The site on this target, a CARDB domain-containing protein, is made largely of β-strands, with a few loop residues alongside. Aromatic rings and small aliphatic groups lie among acidic, basic and neutral polar ones, so an antibody has to cover the nonpolar surface while finding partners for any polar groups it takes out of water.

Target sequence: MSKVLFIDTKTELTLAPGATVHGWWNNASPFNAVWDAQAVPFATGSTATGFNQDTSLEVTRVWRHYTVTEVKPFPQSQTVDTKDETEIHYEVKNIGNSVAKFHVVLSAIYE

Starting antibody Fv: VH: QVELVQSGAEVKKPGESLKISCKGSGYTFTDYQIGWVRQAPGKGLEWMGIIRPDDSRTRYSPSFQGQVTISADKSISTAYLQWSSLKASDTAMYYCARGPQNHTLSHFDYWGQGTLVTVSS VL: DIALTQPASVSGSPGQSITISCTGTSSDVREHYPFSWYQQHPGKAPKLMIYEDSLRPSGVSNRFSGSKSGNTASLTISGLQAEDEADYYCSSEAIPPPRLVFGGGTKLTVL

Computed backbone of the complex, before any changes:
């Protein structure tokens, strides 16, 4: 049976019309999952005035990145350790005509 | 009012350790990244890295990875930049700056006043 | 490495408009990632003037405007004033790995 994981980053992003933002999520697990991202707009719904903004957000790329970094285990160290991380990266473009406020939800389908 | 107040100027000798500070006020400190930017005398700006104070996750410029340590103490709204062994080439102005609210790299909207570090024998 | 190229200096007379360019010279700087502009007076910290290619922070004069075409961002200052004399830096994200880069800076002289 396949399993589904959701990660709501919950952090508000703001994006001008035509702009793209790049973000990522560290410690992406499980290893063999299929990852996706969705931009979820905050509700900007009209009150009695009917003042709605047309919000259109496109997730233009989602990719996995494996990072191998050399770090000193402490500042004075004469040796360098390696730090391995799997990251899920995403790009979101505002294809609408108004400034958008949104957050990113990641999903994984795995075994 | 958002403010970033940095620790005072430092005069050091090569090989000494140093930890400089950046205290944020007027906003929810844990909601925003803090970045560090170096400016050598007469030179341009260089991005060193960022920290997210809520979870202490860092991202370093490849040029500074392993050369400095960026840390934060969210209980006192303070970020730090630290060297274990200073070199003469570390002589520069060091700025902290507030970055985005999230897991992105973008712009710095508020900057500290800078900390001048002078390393000479 | 030098990933963003700016002219070393530009000059103009009071009341004129001037434009400072910033060109991505490495494939790591992506055309669709946003550019920012900073003003730095001598002895002072940088100040954010433009973010997301064209947005102004609160308190920044509308004499400052930003635009982008392809891999070149532009900062335009209209109605040039003596206090605009400063160094100007562009910035954008480069990847891989994800990192911020600054241009080399442009000294603006008001004649």
């Amino acid at each position: 049976m396949s399993k589904v994981l959701f990660i709501d980053t919950k952090t508000e992003l703001t994006l001008a019309p035509g702009a793209t933002v790049h973000g990522w999520w560290n410690n992406a697990s499980p290893f063999n999952a299929v990852w996706d991202a969705q931009a979820v707009p905050f509700a900007t719904g009209s009150t009695a005035t009917g003042f709605n903004q047309d919000t259109s957000l496109e997730v233009t790329r989602v990719w996995r990145h494996y990072t191998v970094t050399e770090v000193k285990p402490f500042p004075q160290s004469q040796t360098v350790d390696t730090k391995d991380e799997t990251e899920i990266h995403y790009e979101v473009k505002n294809i609408g005509n108004s400034v958008a406020k949104f957050h990113v939800v990641l999903s994984a389908i795995y075994e | 009012q958002v403010e970033l107040v940095q620790s005072g100027a430092e005069v050091k000798k090569p090989g000494e350790s140093l930890k400089i500070s950046c205290k944020g006020s007027g906003y929810t400190f844990t909601d925003y990244q803090i970045g560090w930017v170096r400016q050598a005398p007469g030179k341009g700006l260089e991005w060193m890295g960022i920290i997210r104070p809520d979870d202490s996750r860092t991202r370093y410029s490849p040029s500074f990875q392993g050369q400095v340590t960026i840390s934060a103490d969210k209980s006192i709204s303070t970020a730090y930049l630290q060297w274990s062994s200073l070199k003469a080439s570390d002589t520069a102005m060091y700025y902290c700056a507030r970055g985005p609210q999230n897991h992105t790299l973008s712009h710095f909207d508020y900057w500290g006043q800078g900390t001048l570090v002078t390393v000479s024998s | 490495d030098i990933a963003l190229t700016q002219p070393a200096s530009v000059s103009g007379s009071p009341g004129q408009s001037i434009t400072i360019s910033c060109t991505g010279t490495s494939s790591d700087v992506r055309e669709h990632y946003p550019f920012s502009w900073y003003q730095q007076h001598p002895g002072k910290a940088p100040k954010l003037m433009i973010y997301e290619d064209s947005l102004r922070p609160s308190g920044v004069s509308n004499r400052f405007s930003g635009s982008k075409s392809g891999n070149t961002a532009s900062l335009t200052i209209s109605g040039l004033q003596a206090e605009d004399e400063a160094d100007y830096y562009c910035s954008s994200e480069a990847i891989p790995p994800p990192r911020l880069v600054f241009g080399g800076g442009t000294k603006l002289t008001v004649l």

All structures and outcomes here express how a predictive model sees the interface, and none comes from an experiment. Binder residues carry the prefix H: or L: for the heavy or light chain, and target residues carry none. Numbering is sequential along each chain and follows no antibody scheme. Each mutant is made from, and compared with, the baseline, meaning the best design so far.

The first mutant changes H:Arg57 to Asn in CDR-H2, and predicted affinity increases. The arginine only rests against the target loop residue Asn26, whereas the shorter asparagine keeps that contact and adds a hydrogen bond, for which two amides are well suited. Elsewhere, H:Arg52 gives up its own hydrogen bond to Asn26, H:Gln101 meets Leu13, and H:His103 gains a hydrogen bond to the Trp24 backbone. The benefit could therefore be local or could come from the way CDR-H3 settles. H:Asn57 enters the baseline.

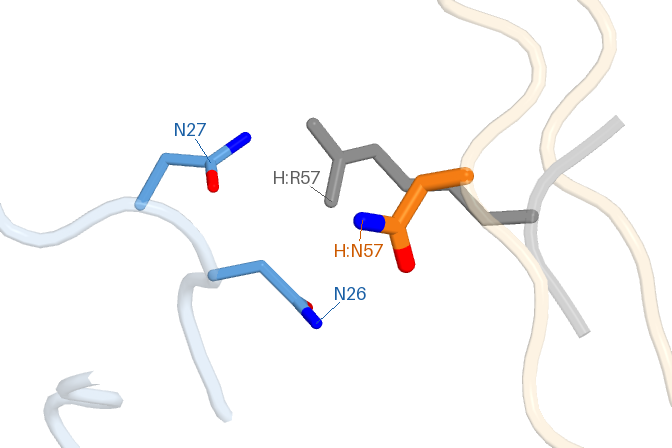
H:Arg57 to Asn beside Asn26 and Asn27, with the old side chain in gray, the new one in orange and target residues in blue. In every panel, a dashed line is a polar contact in that particular model; the text counts only contacts that most of the models share.

Changing L:Tyr33 to His in CDR-L1 gives a poorer predicted binder. Tyrosine lies against His22 and Glu91 and hydrogen-bonds to the glutamate. Histidine preserves the interactions with Glu91 but loses His22, and the hydrogen bond from L:Glu52 to the Ala16 backbone also disappears. A polar partner for Glu91 seems insufficient here without the reach of the larger ring. The tyrosine stays.

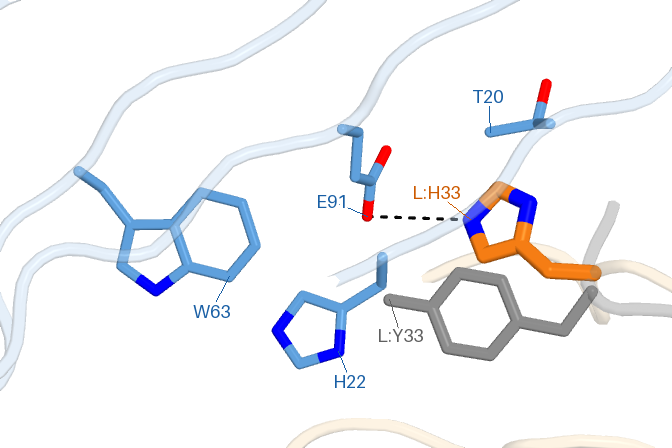
L:Tyr33 to His, with target residues Thr20, His22, Trp63 and Glu91.

With H:Asn57 to Ser, predicted affinity is essentially unchanged. Serine only grazes Asn26, giving up the hydrogen bond and close contact that asparagine makes. Since this costs nothing evident, the earlier gain may owe more to removing the long, charged arginine than to forming that particular bond. The baseline keeps asparagine.

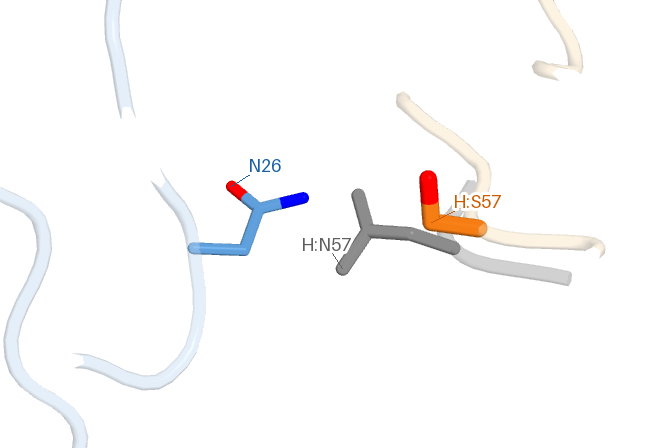
H:Asn57 to Ser, next to target Asn26.

A double mutant, H:Asn57 to Tyr with L:His32 to Asp, comes out level with the baseline in the calculation. The tyrosine spreads over Trp24 and Asn26 and hydrogen-bonds to Trp24 and Glu87 in place of Asn26. In CDR-L1, the aspartate stays against Thr20 and pairs with it backbone to backbone, but lacks the histidine's hydrogen bond to Glu91.

Other residues take up the released partners: H:Arg52 bonds to Asn26, and L:Arg30 forms a salt bridge with Glu91. L:Pro98 also reaches Trp24, while L:Glu52 loses its bond to the Ala16 backbone. This looks like an exchange of comparable interactions, though opposing effects of the two mutations cannot be excluded. Neither is carried forward.

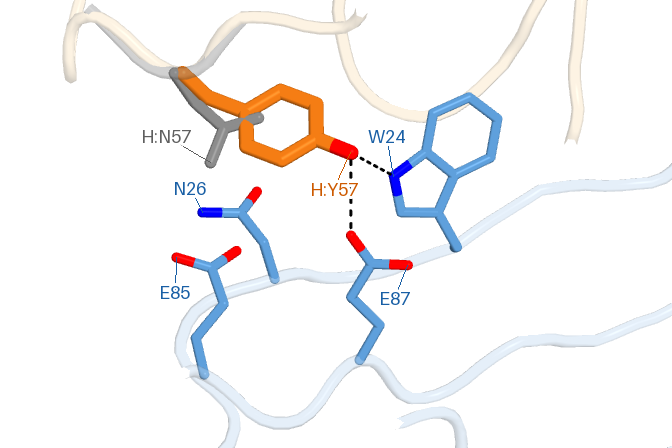
H:Asn57 to Tyr among target residues Trp24, Asn26, Glu85 and Glu87, with the old binder superimposed on the new pose.

In CDR-H3, H:Asn102 to Asp makes no appreciable difference to predicted affinity. The similarly shaped aspartate keeps the contact with Thr11 and adds Leu13, just as the neighboring H:Gln101 loses it. Coverage of the leucine apparently passes from one residue to the next, and the new charge finds no salt bridge. The baseline is unchanged.

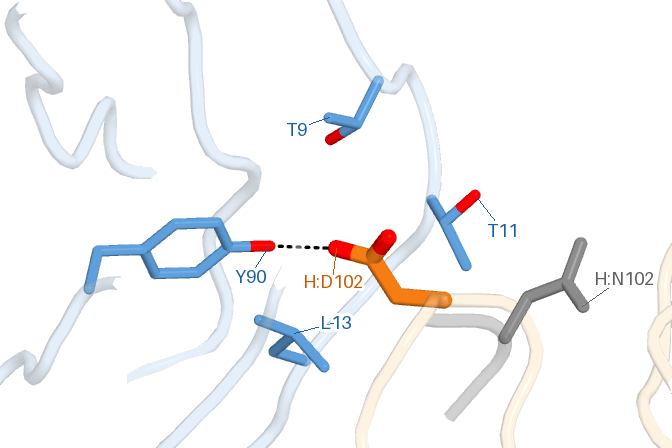
H:Asn102 to Asp, with Thr9, Thr11, Leu13 and Tyr90 of the target.

H:Asn102 to Phe is neither favored nor disfavored by the calculation. The ring extends beyond Thr11 to Thr9 and Trp25, but H:Gln101 again loses Leu13, which may offset the added surface. With an amide, an acid and an aromatic ring all faring alike, this position appears permissive. Asparagine is retained.

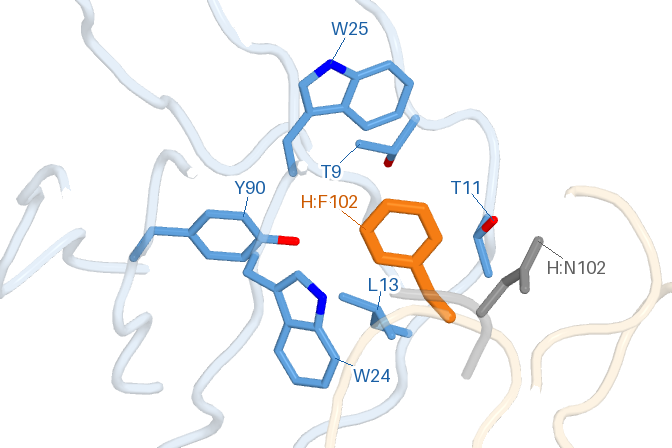
H:Asn102 to Phe, with target residues Thr9, Thr11, Leu13, Trp24, Trp25 and Tyr90.

When H:Gln101 is mutated to Ile, also in CDR-H3, predicted affinity decreases. Glutamine lies against Leu13, whereas isoleucine makes only glancing contact with Thr11 and Glu12. Further along the loop, H:His103 loses its side-chain hydrogen bond to the Trp24 backbone. The shorter, β-branched residue probably lacks the reach for Leu13 and may shift the loop, so its greater hydrophobicity goes unused. The mutation is dropped.

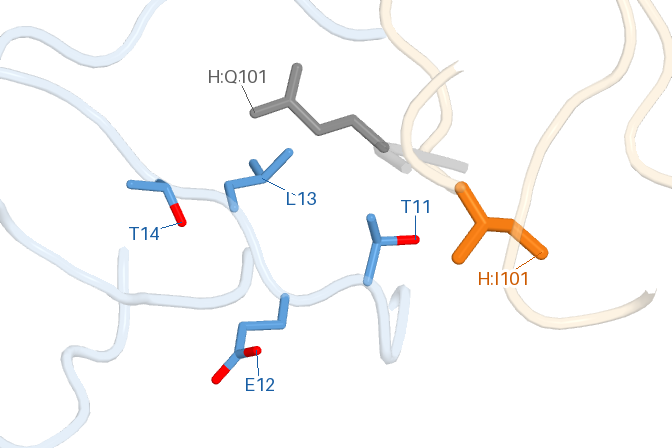
H:Gln101 to Ile, alongside target Thr11, Glu12, Leu13 and Thr14.

The pairing of H:Arg52 to Ile in CDR-H2 with L:Asp53 to Phe in CDR-L2 is favored by the calculation. The heavy-chain position is peripheral either way, with arginine brushing Trp25 and isoleucine brushing Trp24. On the light chain, an aspartate with no consistent target contact becomes a phenylalanine resting on Ala19. L:His32 also rearranges, trading its packing against Thr20 and its bond to Glu91 for contact with Ala19 and hydrogen bonds to the backbones of Gly18 and Thr20.

Covering the alanine's methyl group with a ring is a plausible source of the gain, as is removing a poorly partnered arginine. Neither mutation is tested alone, so the credit belongs to the pair, and both join the baseline.

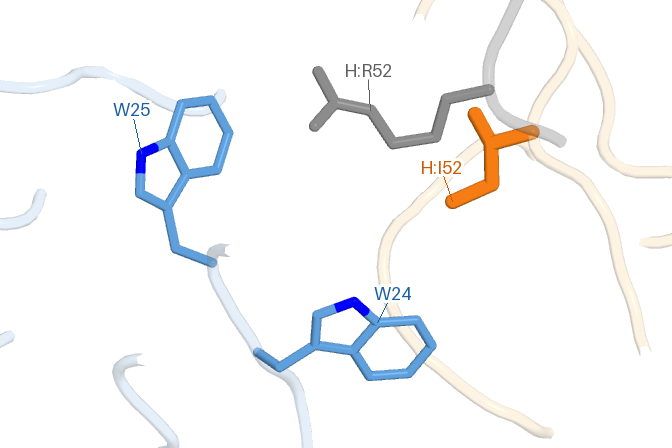
H:Arg52 to Ile, near target Trp24 and Trp25.

On this background, H:Gln101 to Tyr yields a better predicted binder. The glutamine by now only skims Thr11. Tyrosine lies along Thr11, Glu12 and Leu13 and hydrogen-bonds to the Thr14 backbone, suggesting that a long, flat side chain with a polar tip suits this stretch where loop becomes strand. H:Thr104 also gains a hydrogen bond to the His22 backbone. These gains apparently outweigh the loss of the bond from H:Asn57 to Asn26 and of the packing between H:His103 and Trp24. H:Tyr101 is carried forward.

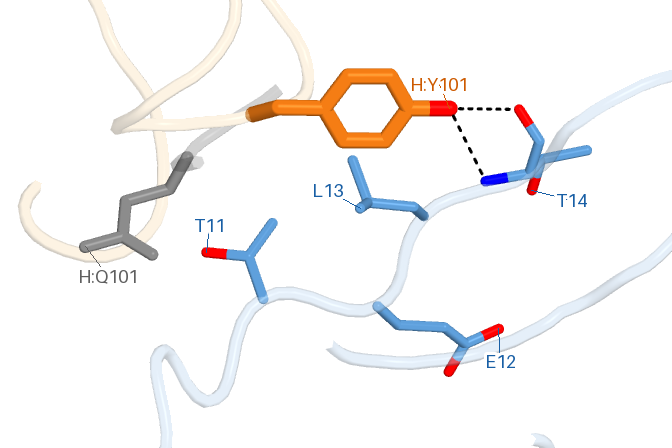
H:Gln101 to Tyr, with the target segment Thr11, Glu12, Leu13 and Thr14.

H:His103 to Ile, in the middle of CDR-H3, is strongly disfavored by the calculation. Histidine sits against Trp25 and engages the Trp24 backbone through both its main chain and its side chain. Isoleucine preserves the main-chain pairing, but its side chain cannot hydrogen-bond, and it contacts Trp24 and Asn26 instead of Trp25.

The disturbance spreads, as H:Tyr101 leaves Glu12 and Leu13 and H:Ile50 leaves Trp24. New contacts from H:Tyr101 and H:Asn102 to Thr9, and a restored bond from H:Asn57 to Asn26, do not compensate. The polar imidazole ring likely helps hold the loop in register with the target strand, and the baseline keeps it.

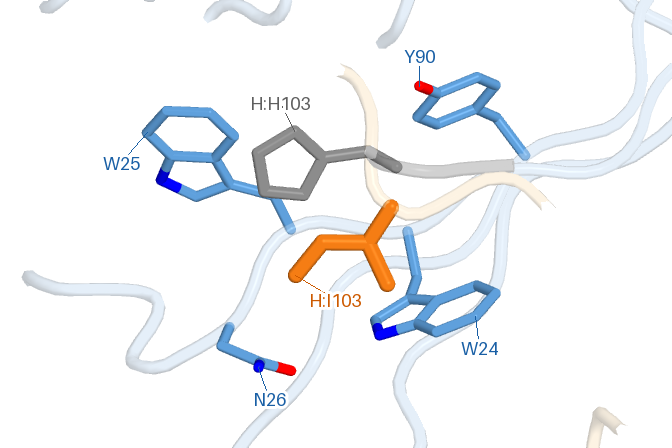
H:His103 to Ile, with target residues Trp24, Trp25, Asn26 and Tyr90.

L:His32 to Asp, now on its own, leaves predicted affinity about where it is. In the current baseline the histidine touches Ala19 and Lys93, hydrogen-bonds to the lysine and pairs with the Thr20 backbone. Aspartate keeps the backbone pairing, adds a hydrogen bond to Thr20 and forms a salt bridge with Lys93, but gives up the ring's packing. The charge pair may simply repay that loss and the cost of desolvating a carboxylate. Histidine remains.

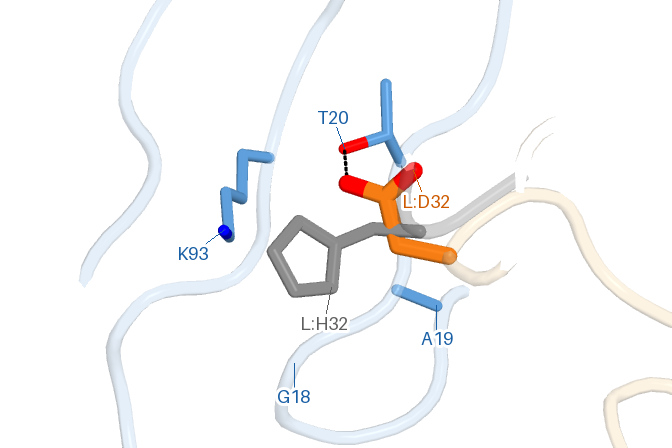
L:His32 to Asp, with Gly18, Ala19, Thr20 and Lys93 of the target.

H:Asn57 to Thr produces an equivalent predicted binder. Both side chains lean on Asn26, and neither hydrogen-bonds to it in this background. The result agrees with the serine mutant in suggesting that several small neutral residues serve equally well here. The baseline stays as it is.

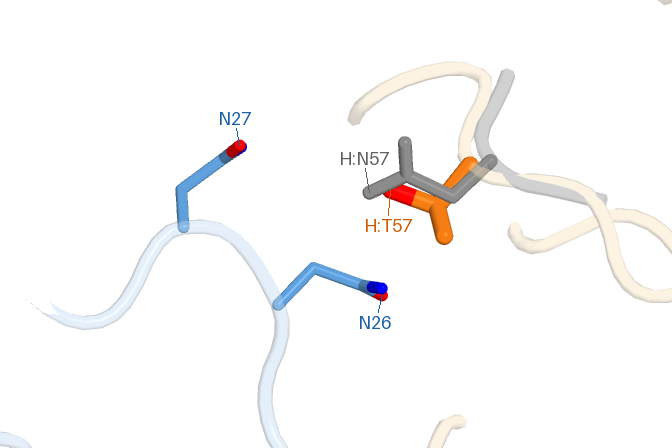
H:Asn57 to Thr, beside target Asn26 and Asn27.

For H:His103 to Leu combined with L:Arg30 to Ile, predicted affinity decreases. Leucine keeps the main-chain bond to Trp24 and contacts both Trp24 and Trp25, yet it lacks the histidine's side-chain hydrogen bond. In CDR-L1, removing the arginine relieves a close approach to the positively charged Arg61 but sacrifices a salt bridge to Glu91, and isoleucine finds no lasting partner.

H:Thr104 also loses its bond to the His22 backbone. L:His32 exchanges its Ala19 contact and Thr20 backbone pairing for packing against Thr20 and a bond to Glu91, while H:Asn57 regains its bond to Asn26. The outcome fits a need for a polar side chain at H:103, although the light-chain mutation may share the cost. Neither is kept.

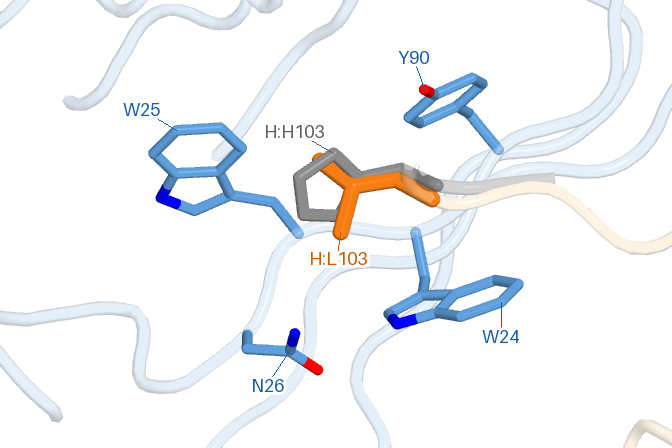
H:His103 to Leu, shown with target Trp24, Trp25, Asn26 and Tyr90.

Mutating H:Thr104 to His in CDR-H3 has little effect on predicted affinity. Threonine touches Val21 and hydrogen-bonds to the His22 backbone. Histidine forgoes that bond, spreads across Leu13, Val21, His22, Gly23 and Tyr90, and hydrogen-bonds to the tyrosine. Further bonds appear from H:Asn57 to Trp24 and Asn26 and from the H:Asn102 backbone to Thr11. The contacts do not explain why this richer interface brings no gain. Threonine stays in the baseline.

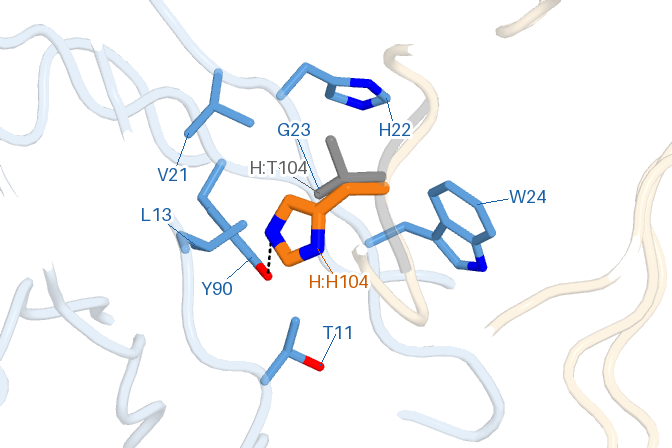
H:Thr104 to His, among target residues Thr11, Leu13, Val21, His22, Gly23, Trp24 and Tyr90.

H:Tyr101 to Leu makes a poorer predicted binder. Leucine retains only Thr11, losing Glu12, Leu13 and the hydrogen bond to the Thr14 backbone. Elsewhere, H:Asn57 swaps packing against Asn26 for a hydrogen bond, and H:His103 adds packing against Trp24. As with isoleucine at this position, an aliphatic side chain seems to lack the necessary reach and polar end. The tyrosine is kept.

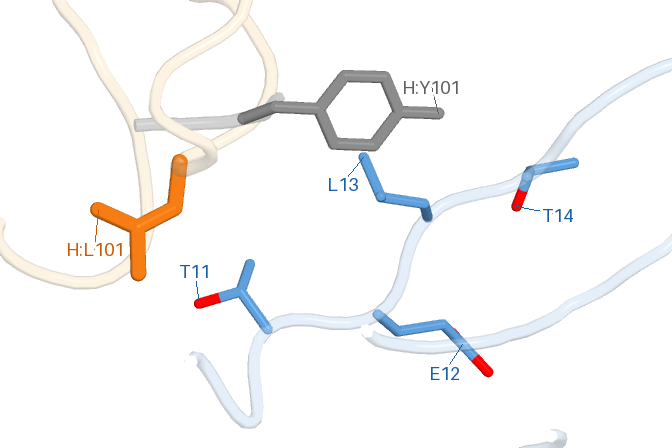
H:Tyr101 to Leu, alongside Thr11, Glu12, Leu13 and Thr14 of the target.

The best design of the series carries H:Arg52 to Ile, H:Arg57 to Asn, H:Gln101 to Tyr and L:Asp53 to Phe. It is a far better predicted binder than the starting Fv, and its interface is modelled with confidence.

Final sequence: VH: QVELVQSGAEVKKPGESLKISCKGSGYTFTDYQIGWVRQAPGKGLEWMGIIIPDDSNTRYSPSFQGQVTISADKSISTAYLQWSSLKASDTAMYYCARGPYNHTLSHFDYWGQGTLVTVSS VL: DIALTQPASVSGSPGQSITISCTGTSSDVREHYPFSWYQQHPGKAPKLMIYEFSLRPSGVSNRFSGSKSGNTASLTISGLQAEDEADYYCSSEAIPPPRLVFGGGTKLTVL

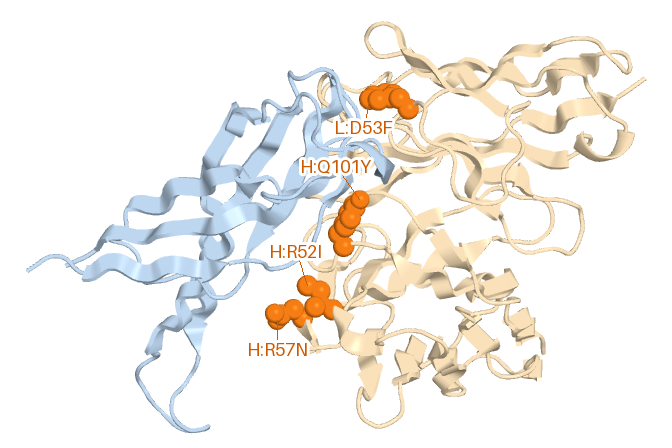
The whole final complex, with the target in pale blue, the binder in pale orange and the side chains that differ from the start as orange spheres.

The predictions favor a binder whose CDR-H3 hydrogen-bonds to the target's backbone while covering the adjacent side chains. That means a long aromatic residue with a polar tip at H:101, spanning Thr11 to Thr14, and histidine at H:103, against Trp24 and Trp25. On the light chain they favor tyrosine at L:33, bridging His22 and Glu91, and nonpolar residues at L:53 and H:52 are favored as a pair. In the model, H:Ile50, H:Arg59 and H:Leu105 surround Trp24, H:Arg59 pairs with Glu87, and L:Glu93, L:Ile95 and L:Pro98 gather around His22, though no mutant tests these roles.

There is latitude at H:57, where small neutral polar residues fare alike, and among the residues tried at H:102, H:104 and L:32, where extra contacts or a new salt bridge bring no predicted gain. The calculations argue against arginine at H:57, a smaller ring at L:33, and branched aliphatic side chains at H:101 or H:103, where hydrophobic bulk appears to be no substitute for a ring that both covers the target and hydrogen-bonds to its backbone.